Designing a minibinder against ribonuclease VapC

The target is ribonuclease VapC from Spirochaetales: MEYLCDTNVVGELMRREPDPRLLQWFRTMDRVFISVITVEETLFGLRRKGLVHKEAWFRRFLLGAAEVVPVDGETAAWAGERRGEHAAAGMTRTQADALIAACAWRRGLVVATRNVRDFEGYGLPVFNPFDQR

The starting design is a 70-residue minibinder: NEREEYEELFEELLEKMEVYDELIEEYEAYGEEDFEDPEEYEEHQEEHKELNKIYFKLWLLAQEVAAKLQ

The two are predicted to dock like this:
Amino acid sequence: MEYLCDTNVVGELMRREPDPRLLQWFRTMDRVFISVITVEETLFGLRRKGLVHKEAWFRRFLLGAAEVVPVDGETAAWAGERRGEHAAAGMTRTQADALIAACAWRRGLVVATRNVRDFEGYGLPVFNPFDQR
Amino acid sequence: NEREEYEELFEELLEKMEVYDELIEEYEAYGEEDFEDPEEYEEHQEEHKELNKIYFKLWLLAQEVAAKLQ
């Protein structure tokens, strides 16, 4: 079972004291996947705040613990189609979330997120590493 | 005692992380132009990646030990 972590899960790993439930789940894996969209969002947030030590940590995370999933044409098309279908049905989805979901779809991955509702409706397996149901 | 053992382990992990941090920085000082043979550069990149994997495993272990000291 392999997971694609959304941007908020990656952000929690970078906190001074990450949630122990997340750490317990995370240590059971050799690696996780993240979307190229999460790379952009994370570096934007870290650079905007001048968090140079967290930027260094994140670069090591990318090389040592993660595999980055790109957005190719098929990934982008799927994201646009799903977001369009959701909008037509009255559900507004962010572009970033749709692309992150599409990366998980492209590689057959489970979406790991605290906010399961943000990723419901894409027909993908979704897992909350902060919840022990 | 058990707490003192965890404190010593935590400090040892931090020291090992620092050693790997310095090694990683040494590897990052060299780019493709510093190698005559593309295969040597590829090997350098694989070694760089492996050092980062070790660093991250040490980081995870340090977080687990730190949680026990709470």

All structures and mutation effects here come from computational prediction, not from measurement.

The first mutant changes binder lysine 53 to arginine, in helix 2, where the lysine rests against target Gly64. The verdict is unchanged predicted binding. Arginine meets the same glycine, so one long, positive side chain seems as good as the other. The starting design remains the running best.

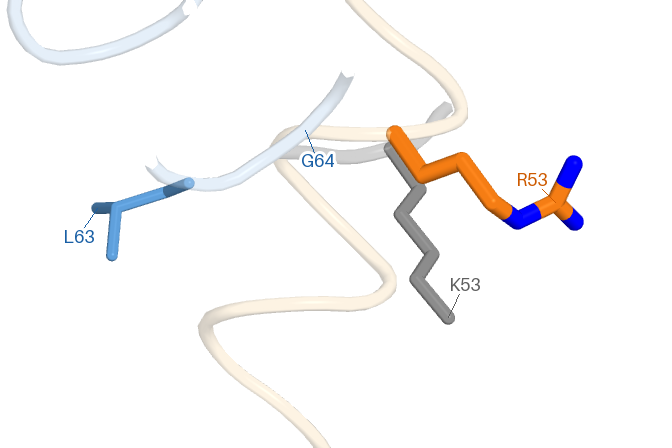
Lysine 53 to arginine near target Leu63 and Gly64, with the old side chain gray, the new one orange and target residues blue. In every panel, a dashed line is a polar contact in that particular model; the text follows the consensus of the predictions, so the two can differ.

In binder helix 1, glutamate 25 to aspartate shortens a side chain that only grazes target Arg60. The predicted outcome for binding is no change. The aspartate forms a salt bridge with Arg60, but such pairs often gain little over contact with water, which may be the case here. Glu25 stays.

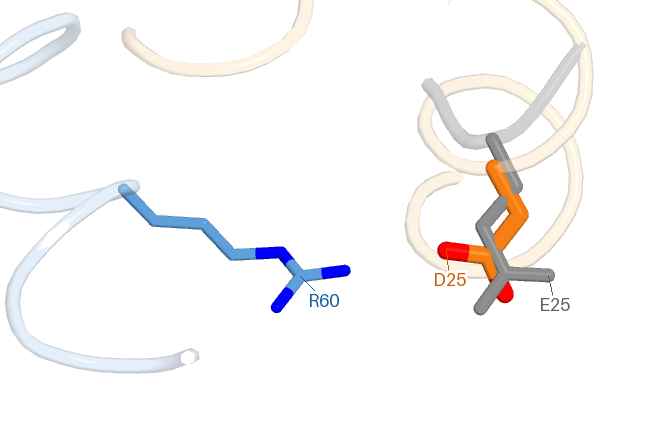
Glutamate 25 to aspartate, beside target Arg60.

Tryptophan 59 to threonine replaces a helix 2 residue that lies against target Leu23 and Trp57. This mutant shows a large loss of predicted affinity. No reliable bound arrangement emerges, so there are no new contacts to read. Threonine is probably too small to replace the broad indole ring, and the binder keeps Trp59.

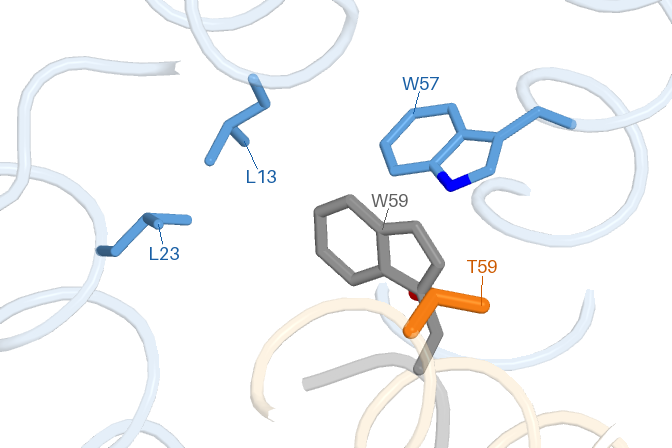
Tryptophan 59 to threonine, with target Leu13, Leu23 and Trp57.

Asparagine 52 to serine alters a helix 2 position touching target Leu63. The verdict is improved predicted binding. Serine keeps that contact, and binder His48 now reaches the same leucine, so the smaller side chain may let this stretch of helix settle against the target. This mutant becomes the running best.

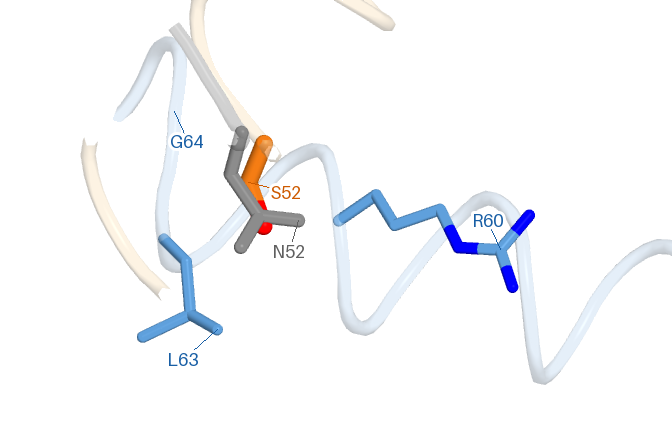
Asparagine 52 to serine, with target Arg60, Leu63 and Gly64.

Next the binder takes phenylalanine 56 to glutamate, where the helix 2 ring sits among target Phe26, Trp57, Phe61 and Ala65. The outcome is a steep decline in predicted binding. The mutant cannot be placed on the target with confidence, plausibly because burying a charge among hydrophobic side chains is costly. The mutation is dropped.

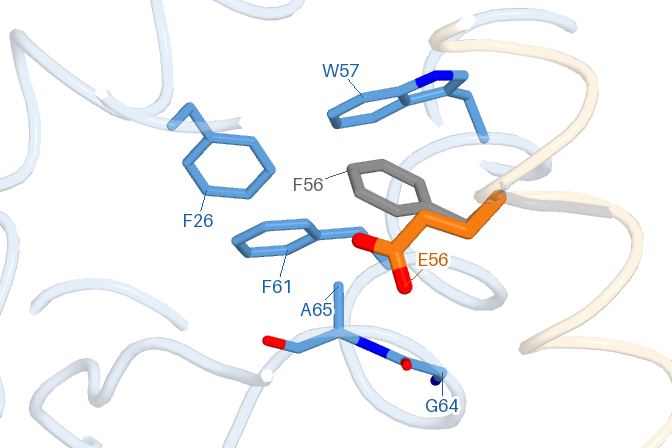
Phenylalanine 56 to glutamate, overlaid on the earlier design's pose, with target Phe26, Trp57, Phe61, Gly64 and Ala65.

Histidine 48 to tryptophan enlarges the helix 2 residue that has come to touch target Leu63. The result is a loss of predicted affinity. Tryptophan touches the same leucine and finds no new partner, so the contacts do not explain the drop. The binder keeps His48.

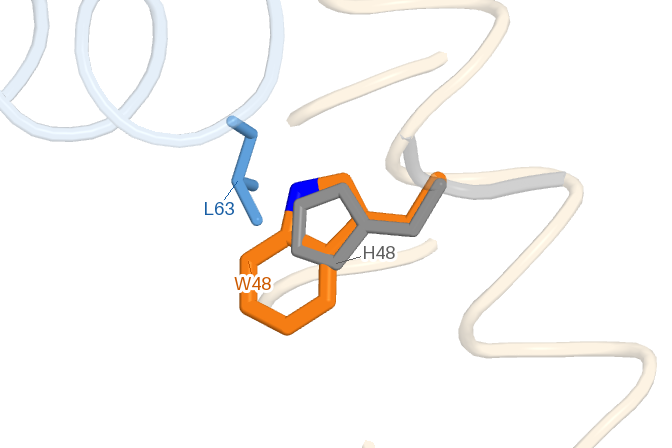
Histidine 48 to tryptophan, beside target Leu63.

Farther along helix 2, glutamate 64 to leucine replaces a residue that forms a salt bridge with target Arg27. The verdict is greatly improved predicted binding. Leucine lies against target Leu23 and Gln24, binder Leu60 gains contact with target Leu23 and Arg27, and binder Glu28 pairs with target Arg60. Extending the binder's hydrophobic face over this target helix seems worth more than the old charge pair. Leu64 joins Ser52 in the running best.

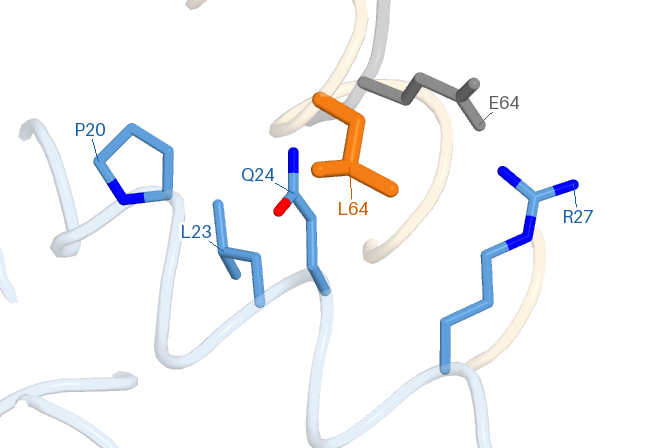
Glutamate 64 to leucine, with target Pro20, Leu23, Gln24 and Arg27.

Serine 52 to glutamate puts a charge where the binder's serine touches target Leu63. The predicted outcome for binding is no change. Glutamate keeps that contact and forms a salt bridge with target Arg60, while binder Ile24 and Glu28 lose hold of that arginine. Other contacts shift too, including a new salt bridge from binder Lys57 to target Asp30. The gains and losses may cancel, and Ser52 stays.

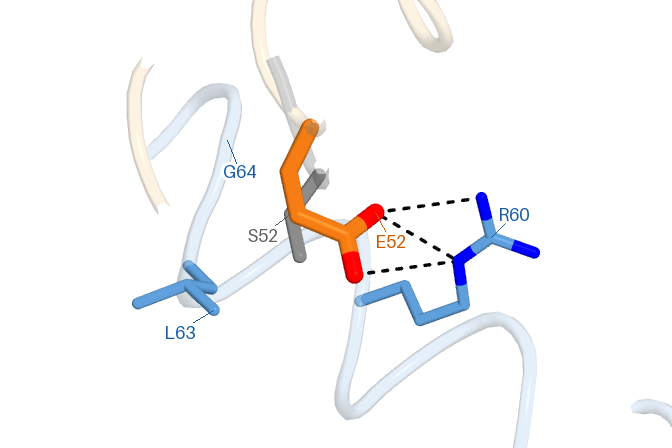
Serine 52 to glutamate, with target Arg60, Leu63 and Gly64.

Phenylalanine 56 to isoleucine swaps out a binder ring that, in the running best, contacts target Trp57, Phe61 and Ala65. This mutant shows a gain in predicted affinity. Isoleucine nestles against target Phe26, Trp57, Arg60 and Phe61. Binder Trp59 also reaches target Phe26, binder Leu64 meets target Arg27, and binder Glu28 pairs with target Arg59. A compact, branched hydrophobe may fit this aromatic patch while letting its neighbors approach. Ile56 is carried into the running best.

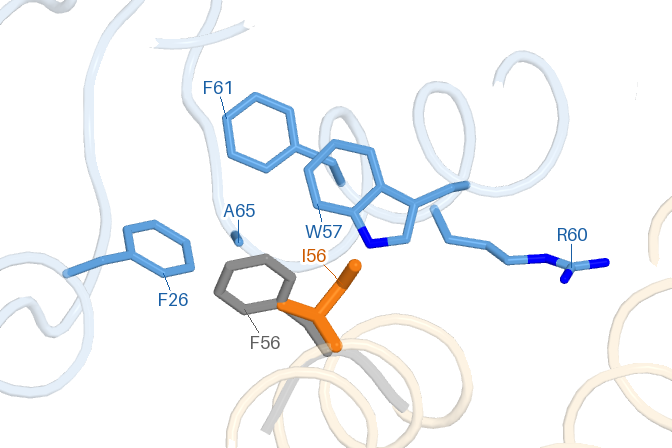
Phenylalanine 56 to isoleucine, with target Phe26, Trp57, Arg60, Phe61 and Ala65.

Tryptophan 59 to tyrosine changes the binder ring now touching target Leu13, Phe26 and Trp57. The verdict is unchanged predicted binding. Tyrosine stays against Trp57 and hydrogen bonds to the backbone of Leu13, while binder Ile56 loses target Phe26 and binder Leu60 loses target Leu23. The hydrogen bond may offset the reduced packing. Trp59 is retained.

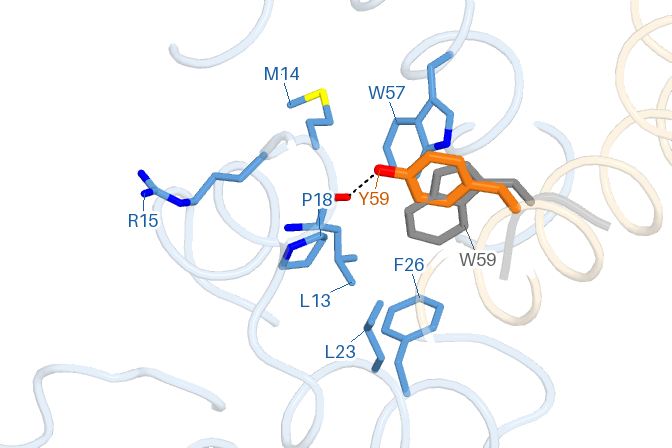
Tryptophan 59 to tyrosine, with nearby target residues including Leu13, Leu23, Phe26 and Trp57.

Isoleucine 56 to glutamine puts a polar amide at the binder position facing target Phe26, Trp57, Arg60 and Phe61. The outcome is a decline in predicted binding. Glutamine keeps most of those partners but trades Phe26 for Ala65. As with glutamate, a polar group probably gets little in return for shedding water here. Ile56 stays.

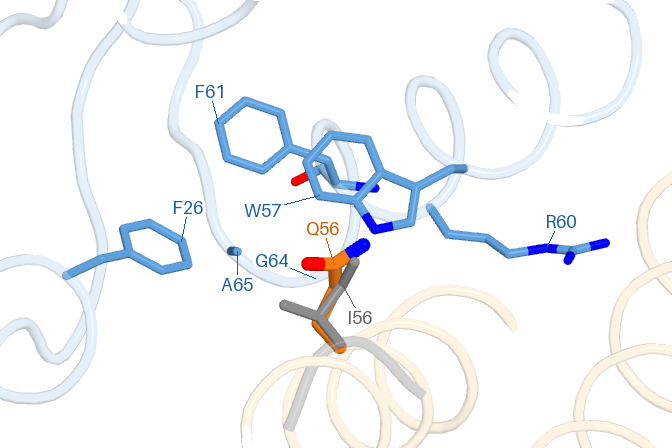
Isoleucine 56 to glutamine, with target Phe26, Trp57, Arg60, Phe61, Gly64 and Ala65.

Glutamine 63 to glutamate adds a charge to a helix 2 residue lying against target Pro18 and Leu23. Predicted affinity comes out level. Glutamate makes the same contacts, suggesting that the shape the two share matters more than the chemistry of the tip. The binder keeps Gln63.

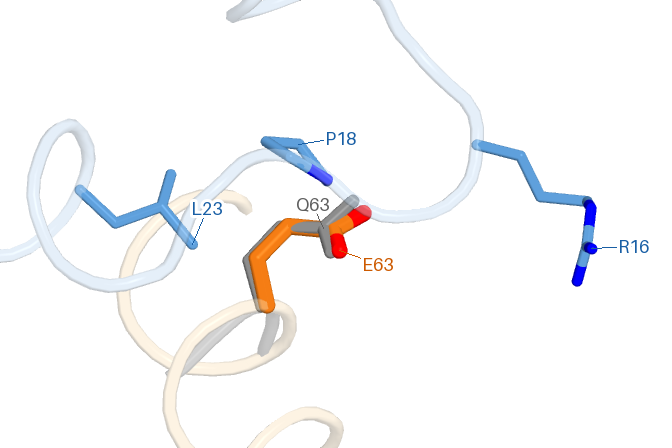
Glutamine 63 to glutamate, with target Arg16, Pro18 and Leu23.

Lysine 68 to alanine trims a residue near the end of helix 2 that has no lasting contact with the target. The verdict is unchanged predicted binding. Alanine finds no partner either, as expected for a position outside the interface. Lys68 stays.

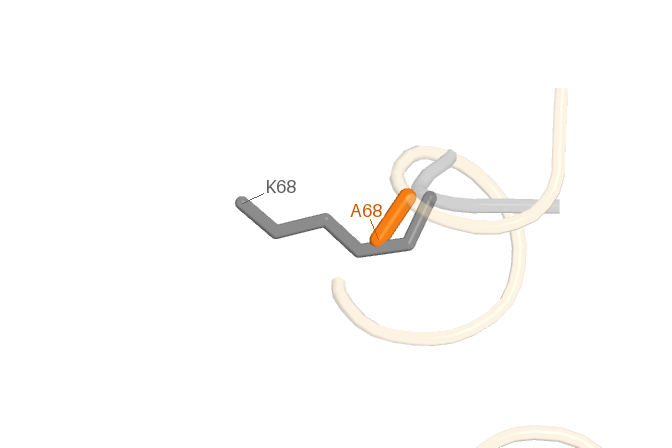
Lysine 68 to alanine, with no target residue near enough to draw.

Lysine 53 to arginine returns on the current running best, where the lysine still rests on target Gly64. The predicted outcome for binding is again no change. Arginine reproduces the glycine contact and seems to offer nothing extra, so the binder keeps Lys53.

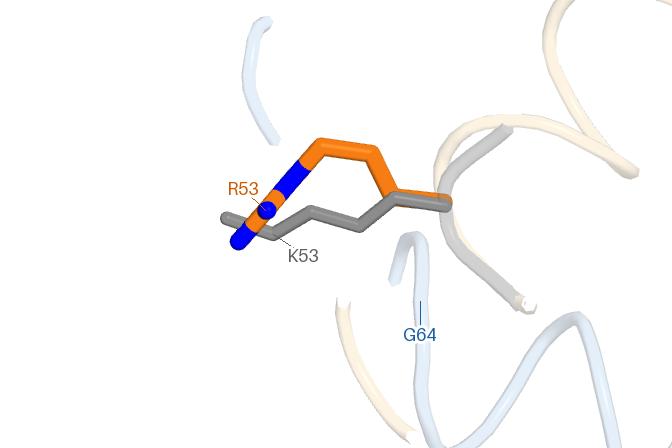
Lysine 53 to arginine, beside target Gly64.

Tryptophan 59 to alanine leaves a methyl group where the binder's ring meets target Leu13, Phe26 and Trp57. This mutant shows a large loss of predicted affinity. Alanine only brushes Trp57, and binder Ile56 and Leu60 lose target Phe26 and Leu23, respectively. Binder Gln63 gains hydrogen bonds to the backbone of target Leu13 and Arg15, apparently too little to compensate. Together with threonine and tyrosine, this points to a need for a large aromatic side chain, and Trp59 stays.

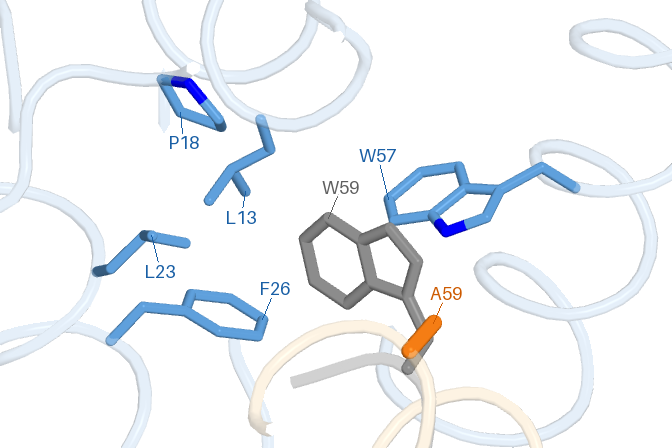
Tryptophan 59 to alanine, with target Leu13, Pro18, Leu23, Phe26 and Trp57.

Serine 52 to glutamate is now tried with Ile56 in the binder and the serine touching target Arg60 and Leu63. The verdict is sharply reduced predicted binding. Glutamate keeps both contacts and again forms a salt bridge with Arg60, but binder His48 and Lys49 lose target Leu63, and binder Glu28 loses its bridge to target Arg59. The same mutation is neutral alongside Phe56, so the fit around isoleucine may leave less room for a long, charged side chain at 52. Ser52 is retained.

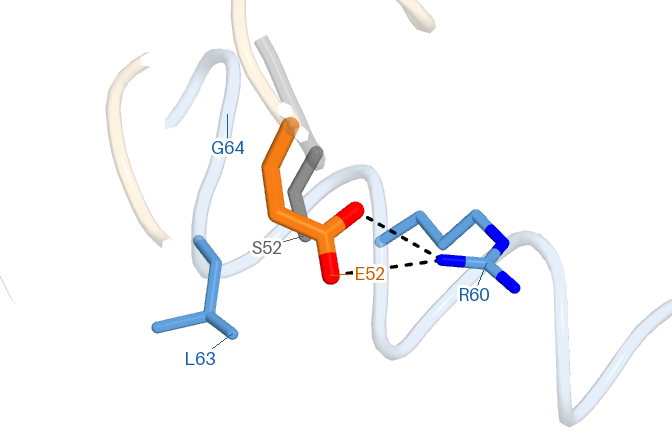
Serine 52 to glutamate, shown among target Arg60, Leu63 and Gly64.

Alanine 67 to isoleucine enlarges a helix 2 residue that just skims target Pro20. The predicted outcome for binding is no change. Isoleucine makes fuller contact with the proline, but binder Leu64 comes away from target Leu23, so one hydrophobic contact may simply replace another. Ala67 stays.

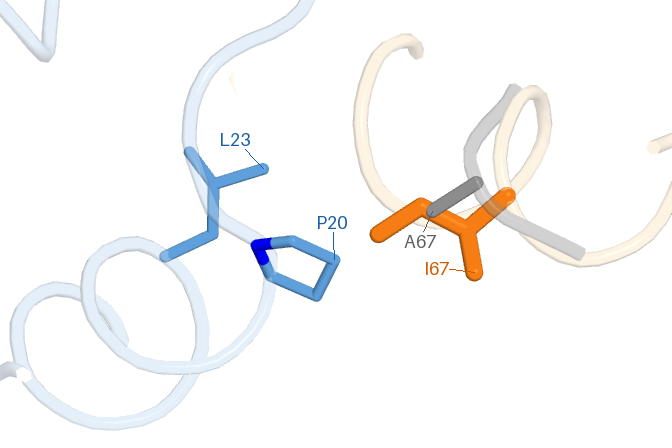
Alanine 67 to isoleucine, with target Pro20 and Leu23.

Leucine 60 to valine shortens a helix 2 side chain that lies across target Leu23, Phe26 and Arg27. Predicted affinity is on a par with the running best. Valine holds Phe26 and Arg27, binder Leu61 takes over from binder Leu64 against that arginine, and binder Trp59 loses target Phe26. The interface seems able to rearrange around a smaller hydrophobe. Leu60 is retained.

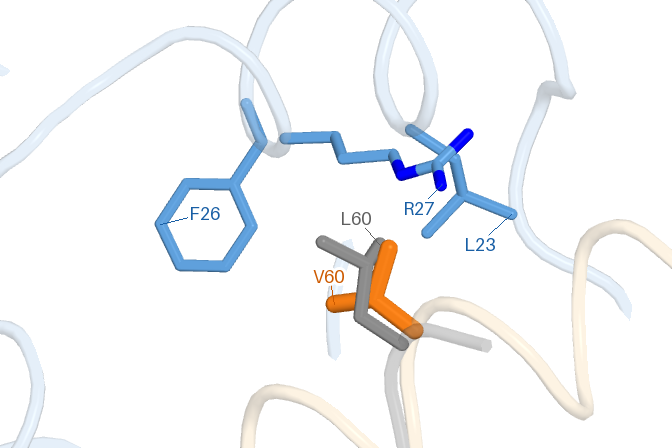
Leucine 60 to valine, with target Leu23, Phe26 and Arg27.

The best design overall combines asparagine 52 to serine, phenylalanine 56 to isoleucine and glutamate 64 to leucine. Its interface is modelled with confidence, and its predicted binding is far better than that of the start.

Its sequence is: NEREEYEELFEELLEKMEVYDELIEEYEAYGEEDFEDPEEYEEHQEEHKELSKIYIKLWLLAQLVAAKLQ

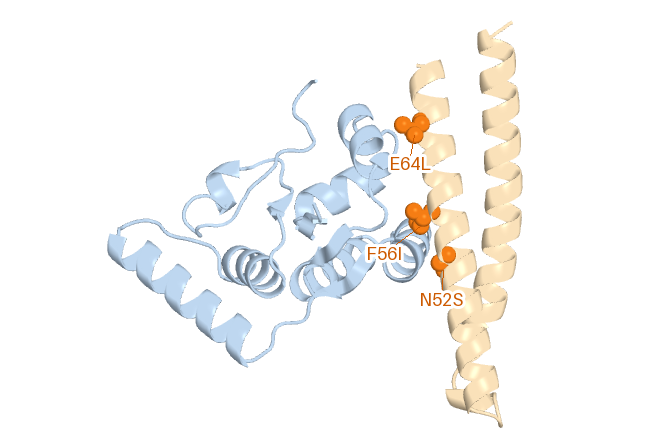
The whole final complex, with the target pale blue, the binder pale orange and the side chains that differ from the start as orange spheres.

For this target, the predictions favor a hydrophobic face on binder helix 2, built from positions 56, 59, 60 and 64 and covering target Leu13, Leu23, Phe26, Trp57 and Phe61. Position 56 favors a hydrophobe, with isoleucine ahead of phenylalanine, and position 59 a large aromatic, either tryptophan or tyrosine. Leucine or valine serves at 60, and leucine is much preferred to glutamate at 64. Beside this core, a small serine at 52 suits the approach to target Leu63, while binder Asp21 and Glu28 in helix 1 pair with target Arg60 and Arg59, respectively.

The mutations tried at binder positions 25, 53, 63, 67 and 68 make little predicted difference. What the predictions disfavor is a polar or charged residue at 56, a small one at 59, tryptophan at 48, and glutamate at 52 once isoleucine occupies 56, even though it makes a salt bridge.